The target is the bacterial peptide methionine sulfoxide reductase MsrA.

Target sequence: MGFLFGTRPTPTSIVNREDALPGRDEPILPHPAPHTVLGTPIDGPWKDGQRSVVVGLGCFWGAEKLFWQIDGVESTAVGYAGGYTPNPTYREVCTGRTGHAETVRVIYDPQEVSFEDLIRTFFEAHDPTQGFRQGNDVGTQYRSVIYAQTDDEVQKAREIAESFSHSLADAGYGGITTDISLLSDTPTKTMYLAEDEHQQYLDKNPNGYCPVHSTGVACR

Starting binder: MDEIVFDVIEEVAEELGESDSALFIAFQEKKHRGGLEAFLEYLAKNKPEFYKKFMERLKKRLKEAAEQ

Modelled complex:
Amino acid sequence: MGFLFGTRPTPTSIVNREDALPGRDEPILPHPAPHTVLGTPIDGPWKDGQRSVVVGLGCFWGAEKLFWQIDGVESTAVGYAGGYTPNPTYREVCTGRTGHAETVRVIYDPQEVSFEDLIRTFFEAHDPTQGFRQGNDVGTQYRSVIYAQTDDEVQKAREIAESFSHSLADAGYGGITTDISLLSDTPTKTMYLAEDEHQQYLDKNPNGYCPVHSTGVACR
Amino acid sequence: MDEIVFDVIEEVAEELGESDSALFIAFQEKKHRGGLEAFLEYLAKNKPEFYKKFMERLKKRLKEAAEQ
């Protein structure tokens, strides 16, 4: 009993490509229902001028709700990105053997909410210094990630992370571990939609519990 | 550690003919509220046959991991 309730080891690396699960050719969620809160498609097509970003900040249930509540966000979907396994299942991702993070794709109107404001919200909403965990969720799938669409967005996100890292250090936290890169630079270059029961989980399950774990440090 | 718990859930659910996806979700829900202990309490109270097999398999898996 003490062993089970004592120290919980955290992974030290993401699975190697050769060890990753094989996945499949067919999408897990080929015909997604509309967003239960926003009423919009979760898979597009998108309107001209709308932009997207894919982010991971721990369990994607609470992360999705955080973003769908923001004025200017057109849609959200939960999924898997950054790893090797094509079209993975939740079960496969939970093994830690796909290389994927749990992620949210945020579709937004940049005239209503800026990329920078979304990234500031991202950093304020979790502890980005925890490596391959987020709170009680231990695994490489819970790592902090920002997968942007353009080099300019990657640069902006890195500048915000650099500024935030000083605020975190002043508050006694460690260094930021967030993987900030282009989605097109990830092995599969895409986010795979998760199963329907995970989409808008906290709307479909009002008594569900998935808090975001803010540090309390402001991201300016 | 979470991957070991998910693996054990899958193995025991298959043996008992139960849904592993519902148990994965229950593990996540309970873990968010009170960690692994909360999930173990849930199993012991609500699914005692599953709990017995789960604890046997989990202990075996943790012993194997410690021997590596």

None of these binders has been made or tested, so every structure and every effect on binding is a prediction.

Q: The binder's Asp20 forms a salt bridge with target Arg91, and its Arg33 rests on target Tyr209 and hydrogen-bonds to the Asn207 backbone. What is your call on glutamate in place of Asp20 with histidine in place of Arg33: keep, cut, or indifferent?

A: Cut; predicted binding worsens. No reliable bound structure emerges, so neither substitution can be singled out.

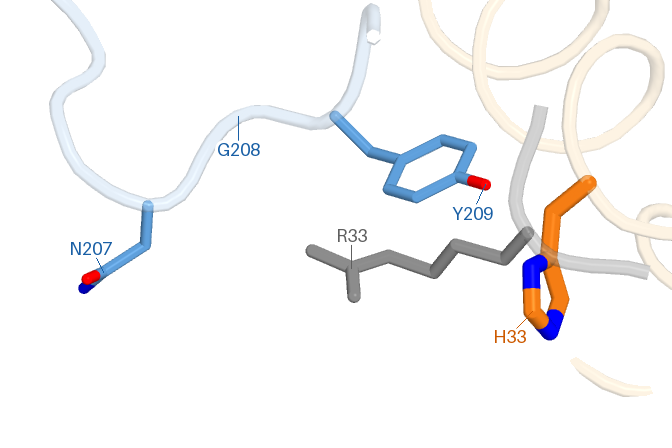
Histidine (orange) in place of Arg33 (gray), with target Asn207, Gly208 and Tyr209 (blue). Throughout, dashed lines are the polar contacts of just the one model drawn; the text counts only contacts that most of the models share.

Q: Binder Ile25, in the second helix, sits against target Trp61, Glu197, His198 and Tyr201. Does leucine in its place help or harm?

A: Neither, really, by prediction, so isoleucine stays. Leucine touches only Trp61 and Tyr201, suggesting that covering these aromatic rings is the position's main job.

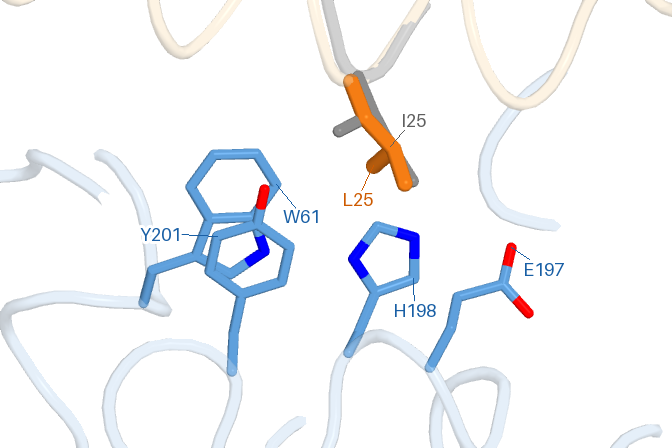
Leucine in place of Ile25, with target Trp61, Glu197, His198 and Tyr201.

Q: Binder Lys31 touches target Asn136 and pairs with Asp137, while binder Glu37 touches target Phe5. Would tyrosine in place of Lys31 with glutamine in place of Glu37 outcompete the best design so far?

A: No, it is predicted to lose. Its placement is uncertain, though giving up the lysine's salt bridge may contribute.

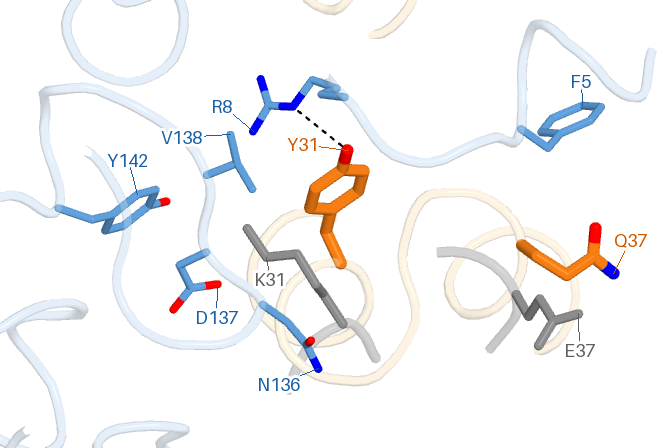
Tyrosine in place of Lys31 and glutamine in place of Glu37, with target Phe5, Asn136 and Asp137.

Q: Binder Phe24 lies on target Tyr90 and Arg91. Binder His32 touches target Cys59, Trp61, Tyr209 and Cys210 and hydrogen-bonds to Asp137. Does leucine in place of Phe24 with arginine in place of His32 make a better, worse or equivalent binder?

A: A better one, by prediction, and both carry forward. Leucine keeps the same partners, while arginine touches Cys59 and Tyr209 and forms a salt bridge with Asp137. A full positive charge plausibly suits that carboxylate, but this round cannot separate the substitutions.

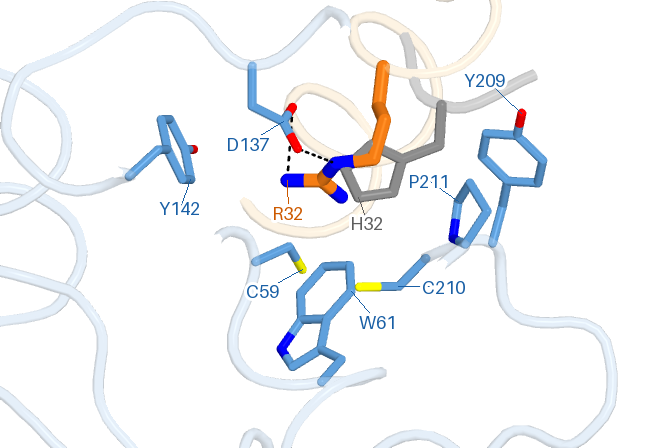
Arginine in place of His32, with target Cys59, Trp61, Asp137 and Tyr209.

Q: Binder Phe6, in the first helix, now leans on target Arg91, Cys94 and Thr95. What consequence does methionine in its place have?

A: Predicted binding becomes stronger, and methionine is kept. It touches the same residues, so its flexible chain may simply fit them better than a rigid ring. Binder Arg32 also gains hydrogen bonds to target Asn136 and Tyr209.

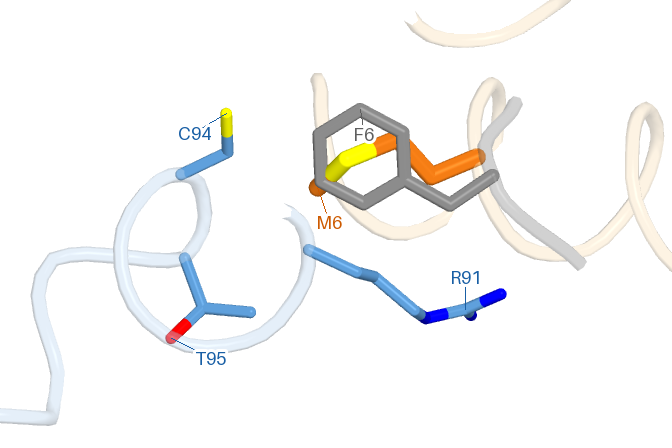
Methionine in place of Phe6, with target Arg91, Cys94 and Thr95.

Q: Binder Glu29 nestles against target Trp61, Gly208 and Tyr209, hydrogen-bonding to the Tyr209 backbone. What happens if we go with asparagine in its place?

A: Predicted binding gets much weaker, with no dependable bound arrangement. The shorter, neutral side chain probably holds that backbone less well.

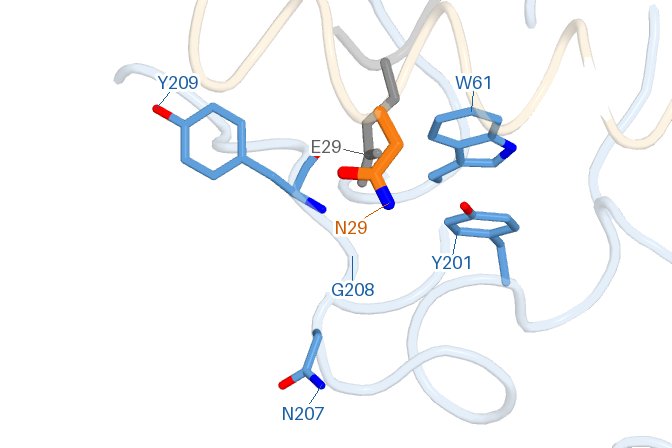
Asparagine in place of Glu29, with target Trp61, Gly208 and Tyr209.

Q: Binder Glu10 pairs with target Arg91, and binder Glu29 holds the target's Tyr209 backbone. Glutamine in place of Glu10 with arginine in place of Glu29: keep, cut, or indifferent?

A: Cut; predicted binding worsens greatly. The new contacts are uncertain, but glutamine cannot form a salt bridge and arginine's side chain cannot accept a hydrogen bond as glutamate does. Either could matter.

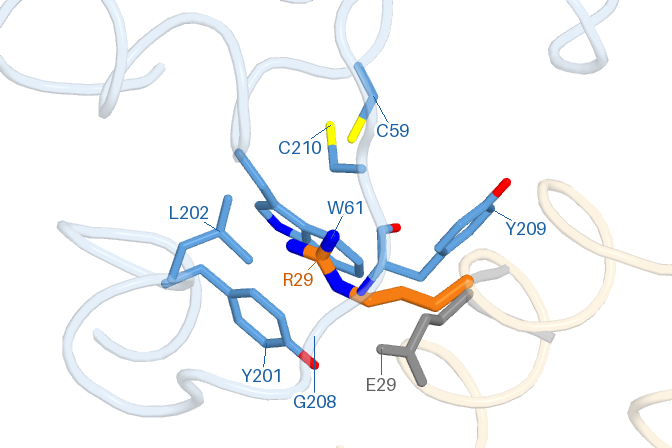
Arginine in place of Glu29, overlaid on the earlier design's pose, with target Trp61 and Tyr209.

Q: Binder Met1 touches target Phe5, while binder Leu40, in the third helix, now has no consistent partner. Does tryptophan in place of Met1 with lysine in place of Leu40 help or harm?

A: It harms predicted binding. Neither new residue settles on the target, and binder Leu36 also loses Phe5. Poorer coverage of that hydrophobic ring may be the cost.

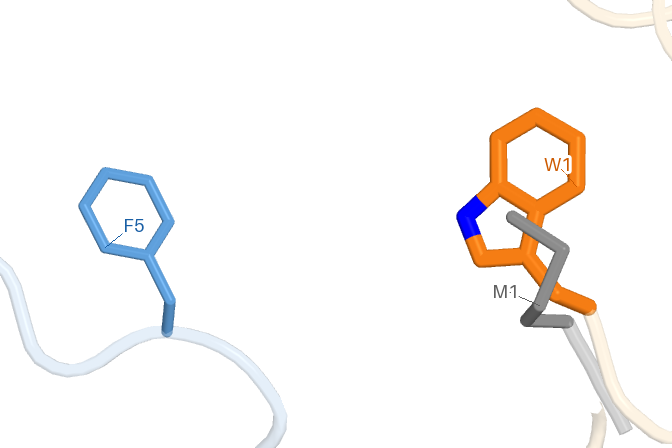
Tryptophan in place of Met1, with target Phe5.

Q: Binder Glu29 meets target Trp61, Gly208 and Tyr209, and binder Leu62, in the fourth helix, meets target Phe3. Would aspartate in place of Glu29 with phenylalanine in place of Leu62 outcompete the best design so far?

A: No, it is predicted to lose badly. Aspartate keeps those contacts and adds a hydrogen bond to target Tyr201, while phenylalanine shifts to target Phe5. That hardly explains the drop, though binder Asp2 and Glu3 also lose salt bridges to target Arg8 and Arg97, which may contribute.

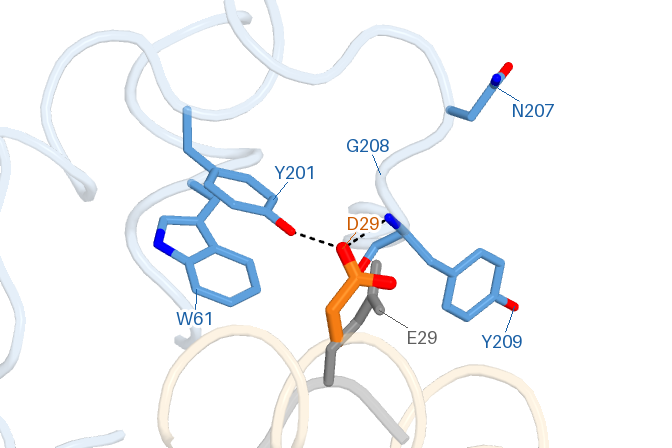
Aspartate in place of Glu29, with target Trp61, Tyr201 and Tyr209.

Q: Binder Asp7 pairs with target Arg91, and binder Arg32 with target Asp137 beside Cys59 and Tyr209. Is glutamate in place of Asp7 with leucine in place of Arg32 better, worse or equivalent?

A: A much worse binder, by prediction, and one that cannot be placed reliably. Leucine offers Asp137 no charge partner, a plausible cause, although the longer acid at position 7 may share the blame.

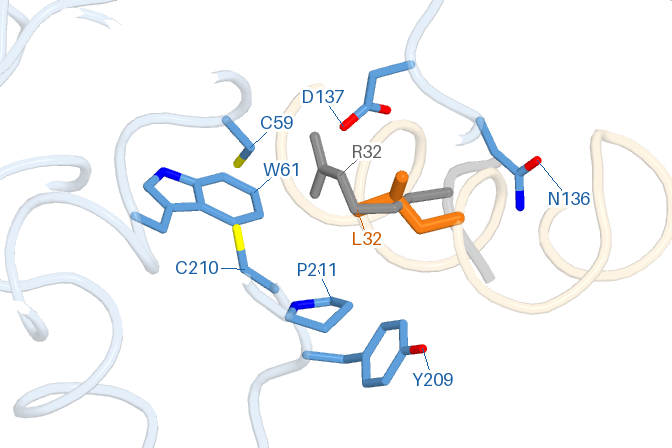
Leucine in place of Arg32, with target Cys59, Asp137 and Tyr209.

Q: Binder Glu29 and Arg33 hydrogen-bond to the target backbone at Tyr209 and Asn207, respectively. What consequence does asparagine in place of Glu29 with tyrosine in place of Arg33 have?

A: Predicted binding becomes far weaker, and the contacts are unresolved. Asparagine alone already does great damage, so this says little about tyrosine.

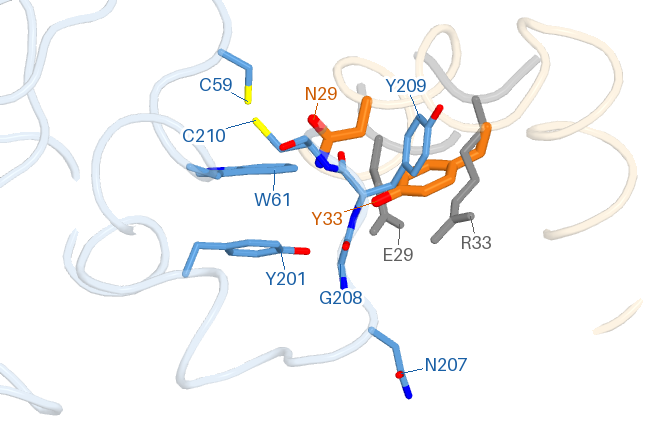
Asparagine in place of Glu29 and tyrosine in place of Arg33, overlaid on the earlier design's pose, with target Asn207 and Tyr209.

Q: Binder Glu3 touches target Thr95 and pairs with Arg97, while binder Glu29 sits by target Trp61 and Tyr209. What happens with threonine in place of Glu3 and arginine in place of Glu29?

A: Predicted binding gets much weaker, without a trustworthy structure. Both rounds with arginine at 29 fare badly, which points toward that charge reversal, though neither isolates it.

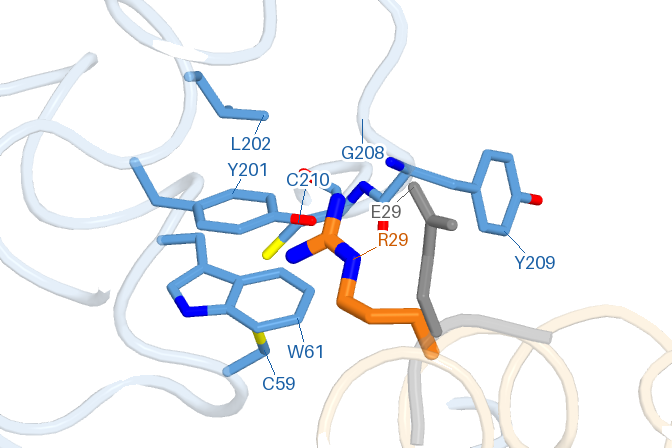
Arginine in place of Glu29, overlaid on the earlier design's pose, with target Trp61, Tyr201 and Tyr209.

Q: Binder Gln28 rests on target Tyr90 and Cys94, and binder Arg32 pairs with target Asp137. Tyrosine in place of Gln28 with phenylalanine in place of Arg32: keep, cut, or indifferent?

A: Cut; predicted binding worsens sharply, and no clear binding mode appears. Like leucine, phenylalanine cannot supply the salt bridge, and the two new rings may also crowd the site.

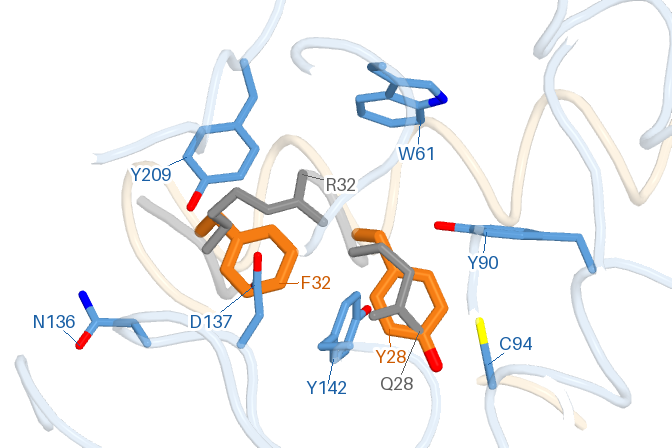
Tyrosine in place of Gln28 and phenylalanine in place of Arg32, with target Tyr90, Cys94 and Asp137.

Q: Binder Glu29 and Arg33 both grip the target loop from Asn207 to Tyr209. Does aspartate in place of Glu29 with glutamine in place of Arg33 help or harm?

A: It harms predicted binding. Aspartate again hydrogen-bonds to target Tyr201 and Tyr209, while glutamine keeps Tyr209 but loses Asn207. In both aspartate rounds binder Glu3 leaves target Thr95, hinting that the shorter acid shifts how the binder sits.

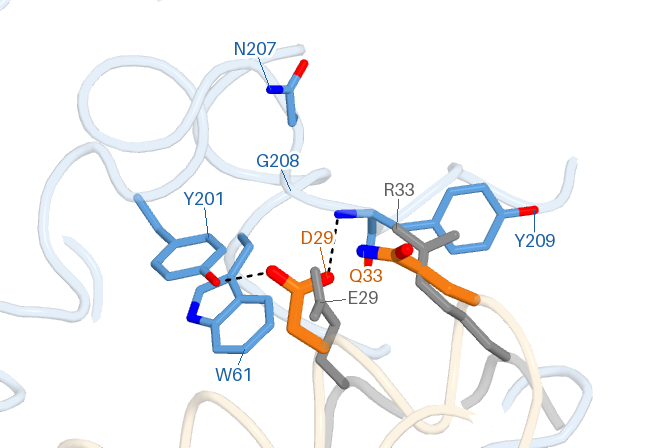
Aspartate in place of Glu29 and glutamine in place of Arg33, with target Tyr201, Asn207 and Tyr209.

Q: Binder Asp7 forms a salt bridge with target Arg91, and binder Lys31 now lies near the like-charged target Arg8. Would tryptophan in place of Asp7 with isoleucine in place of Lys31 outcompete the best design so far?

A: No, it is predicted to lose by a wide margin. With no credible structure the cause stays open, but trading a salt bridge for bulk may outweigh any relief of repulsion.

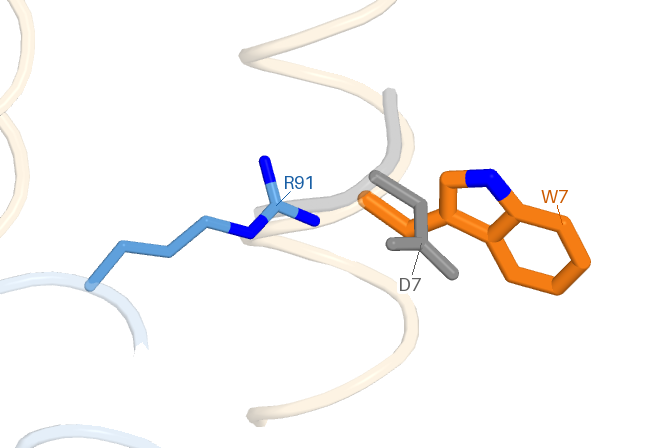
Tryptophan in place of Asp7, overlaid on the earlier design's pose, with target Arg91.

Q: Binder Arg33 engages target Asn207 and Tyr209, while binder Glu37 now has no lasting contact. Is tyrosine in place of Arg33 with lysine in place of Glu37 better, worse or equivalent?

A: A worse binder, by prediction. Lysine finds no steady partner, and tyrosine, like glutamine, keeps Tyr209 but drops the Asn207 hydrogen bond. That bond probably matters, though the charge reversal at 37 could too.

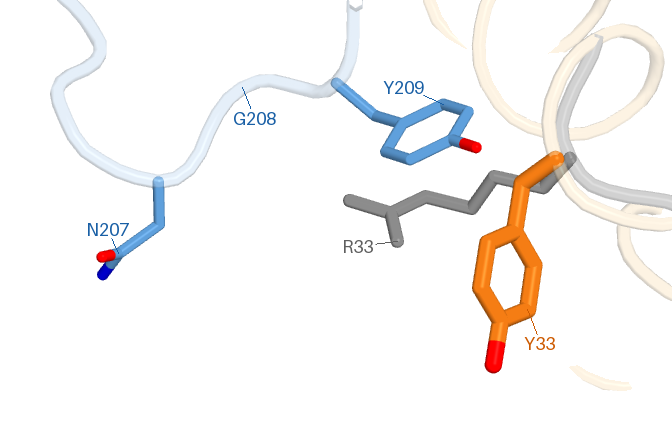
Tyrosine in place of Arg33, with target Asn207, Gly208 and Tyr209.

Q: Binder Ser21 hydrogen-bonds to target Glu197, and binder Leu24 lies on target Tyr90 and Arg91. What consequence does leucine in place of Ser21 with valine in place of Leu24 have?

A: Predicted binding becomes much stronger, and both are kept. Leu21 spreads across target Tyr90, Glu195 and Glu197, while Val24 touches only Tyr90. Target Arg91 now forms its salt bridge with binder Asp20 instead of Asp7 and Glu10, and hydrogen-bonds to the backbone of binder Met6. Leucine plausibly buries more surface while valine leaves Arg91 room, but their shares are unknown.

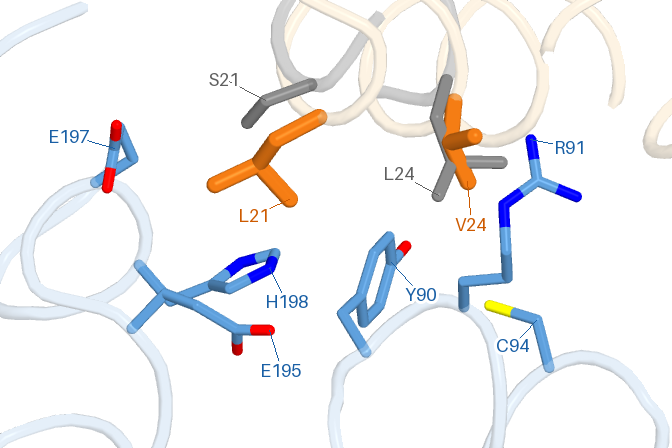
Leucine in place of Ser21 and valine in place of Leu24, with target Tyr90, Arg91, Glu195 and Glu197.

The best design overall carries Met6, Leu21, Val24 and Arg32. It is predicted to bind far better than the starting binder, with a confidently modelled interface.

Final binder: MDEIVMDVIEEVAEELGESDLALVIAFQEKKRRGGLEAFLEYLAKNKPEFYKKFMERLKKRLKEAAEQ

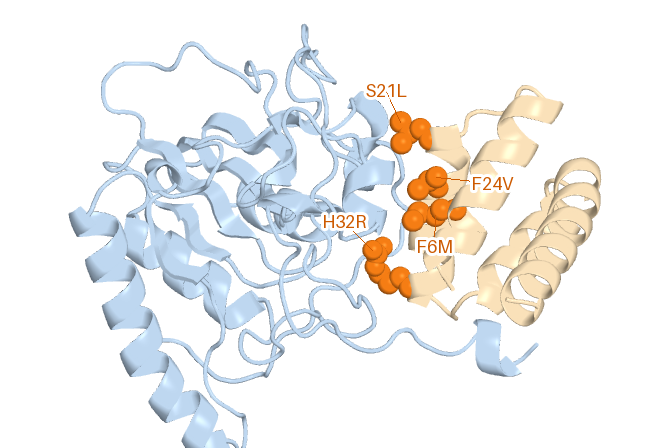
The final complex, with the target pale blue, the binder pale orange and the substituted side chains as orange spheres.

The predictions favor a binder whose second helix carries most of the interface, with one hydrophobic stretch and one charged. Aliphatic side chains at binder positions 21, 24 and 25 cover target Tyr90, Trp61 and Tyr201, with leucine at 21 and valine at 24 favored as a pair, and either isoleucine or leucine at 25. Further along, binder Glu29 holds the target's Tyr209 backbone, Arg32 pairs with target Asp137, and Arg33 reaches the target's Asn207 backbone. In support, the binder places a flexible methionine at 6 against target Arg91 and Cys94, acids at 3 and 20 beside target Arg97 and Arg91, and leucines at 36, 58 and 62 around target Phe5.

The clearest thing to avoid is replacing binder Glu29, since every variant that shortens, neutralizes or reverses it is predicted to bind worse. The predictions also disfavor hydrophobic residues at 32 and giving up arginine at 33, although that evidence comes only from paired substitutions.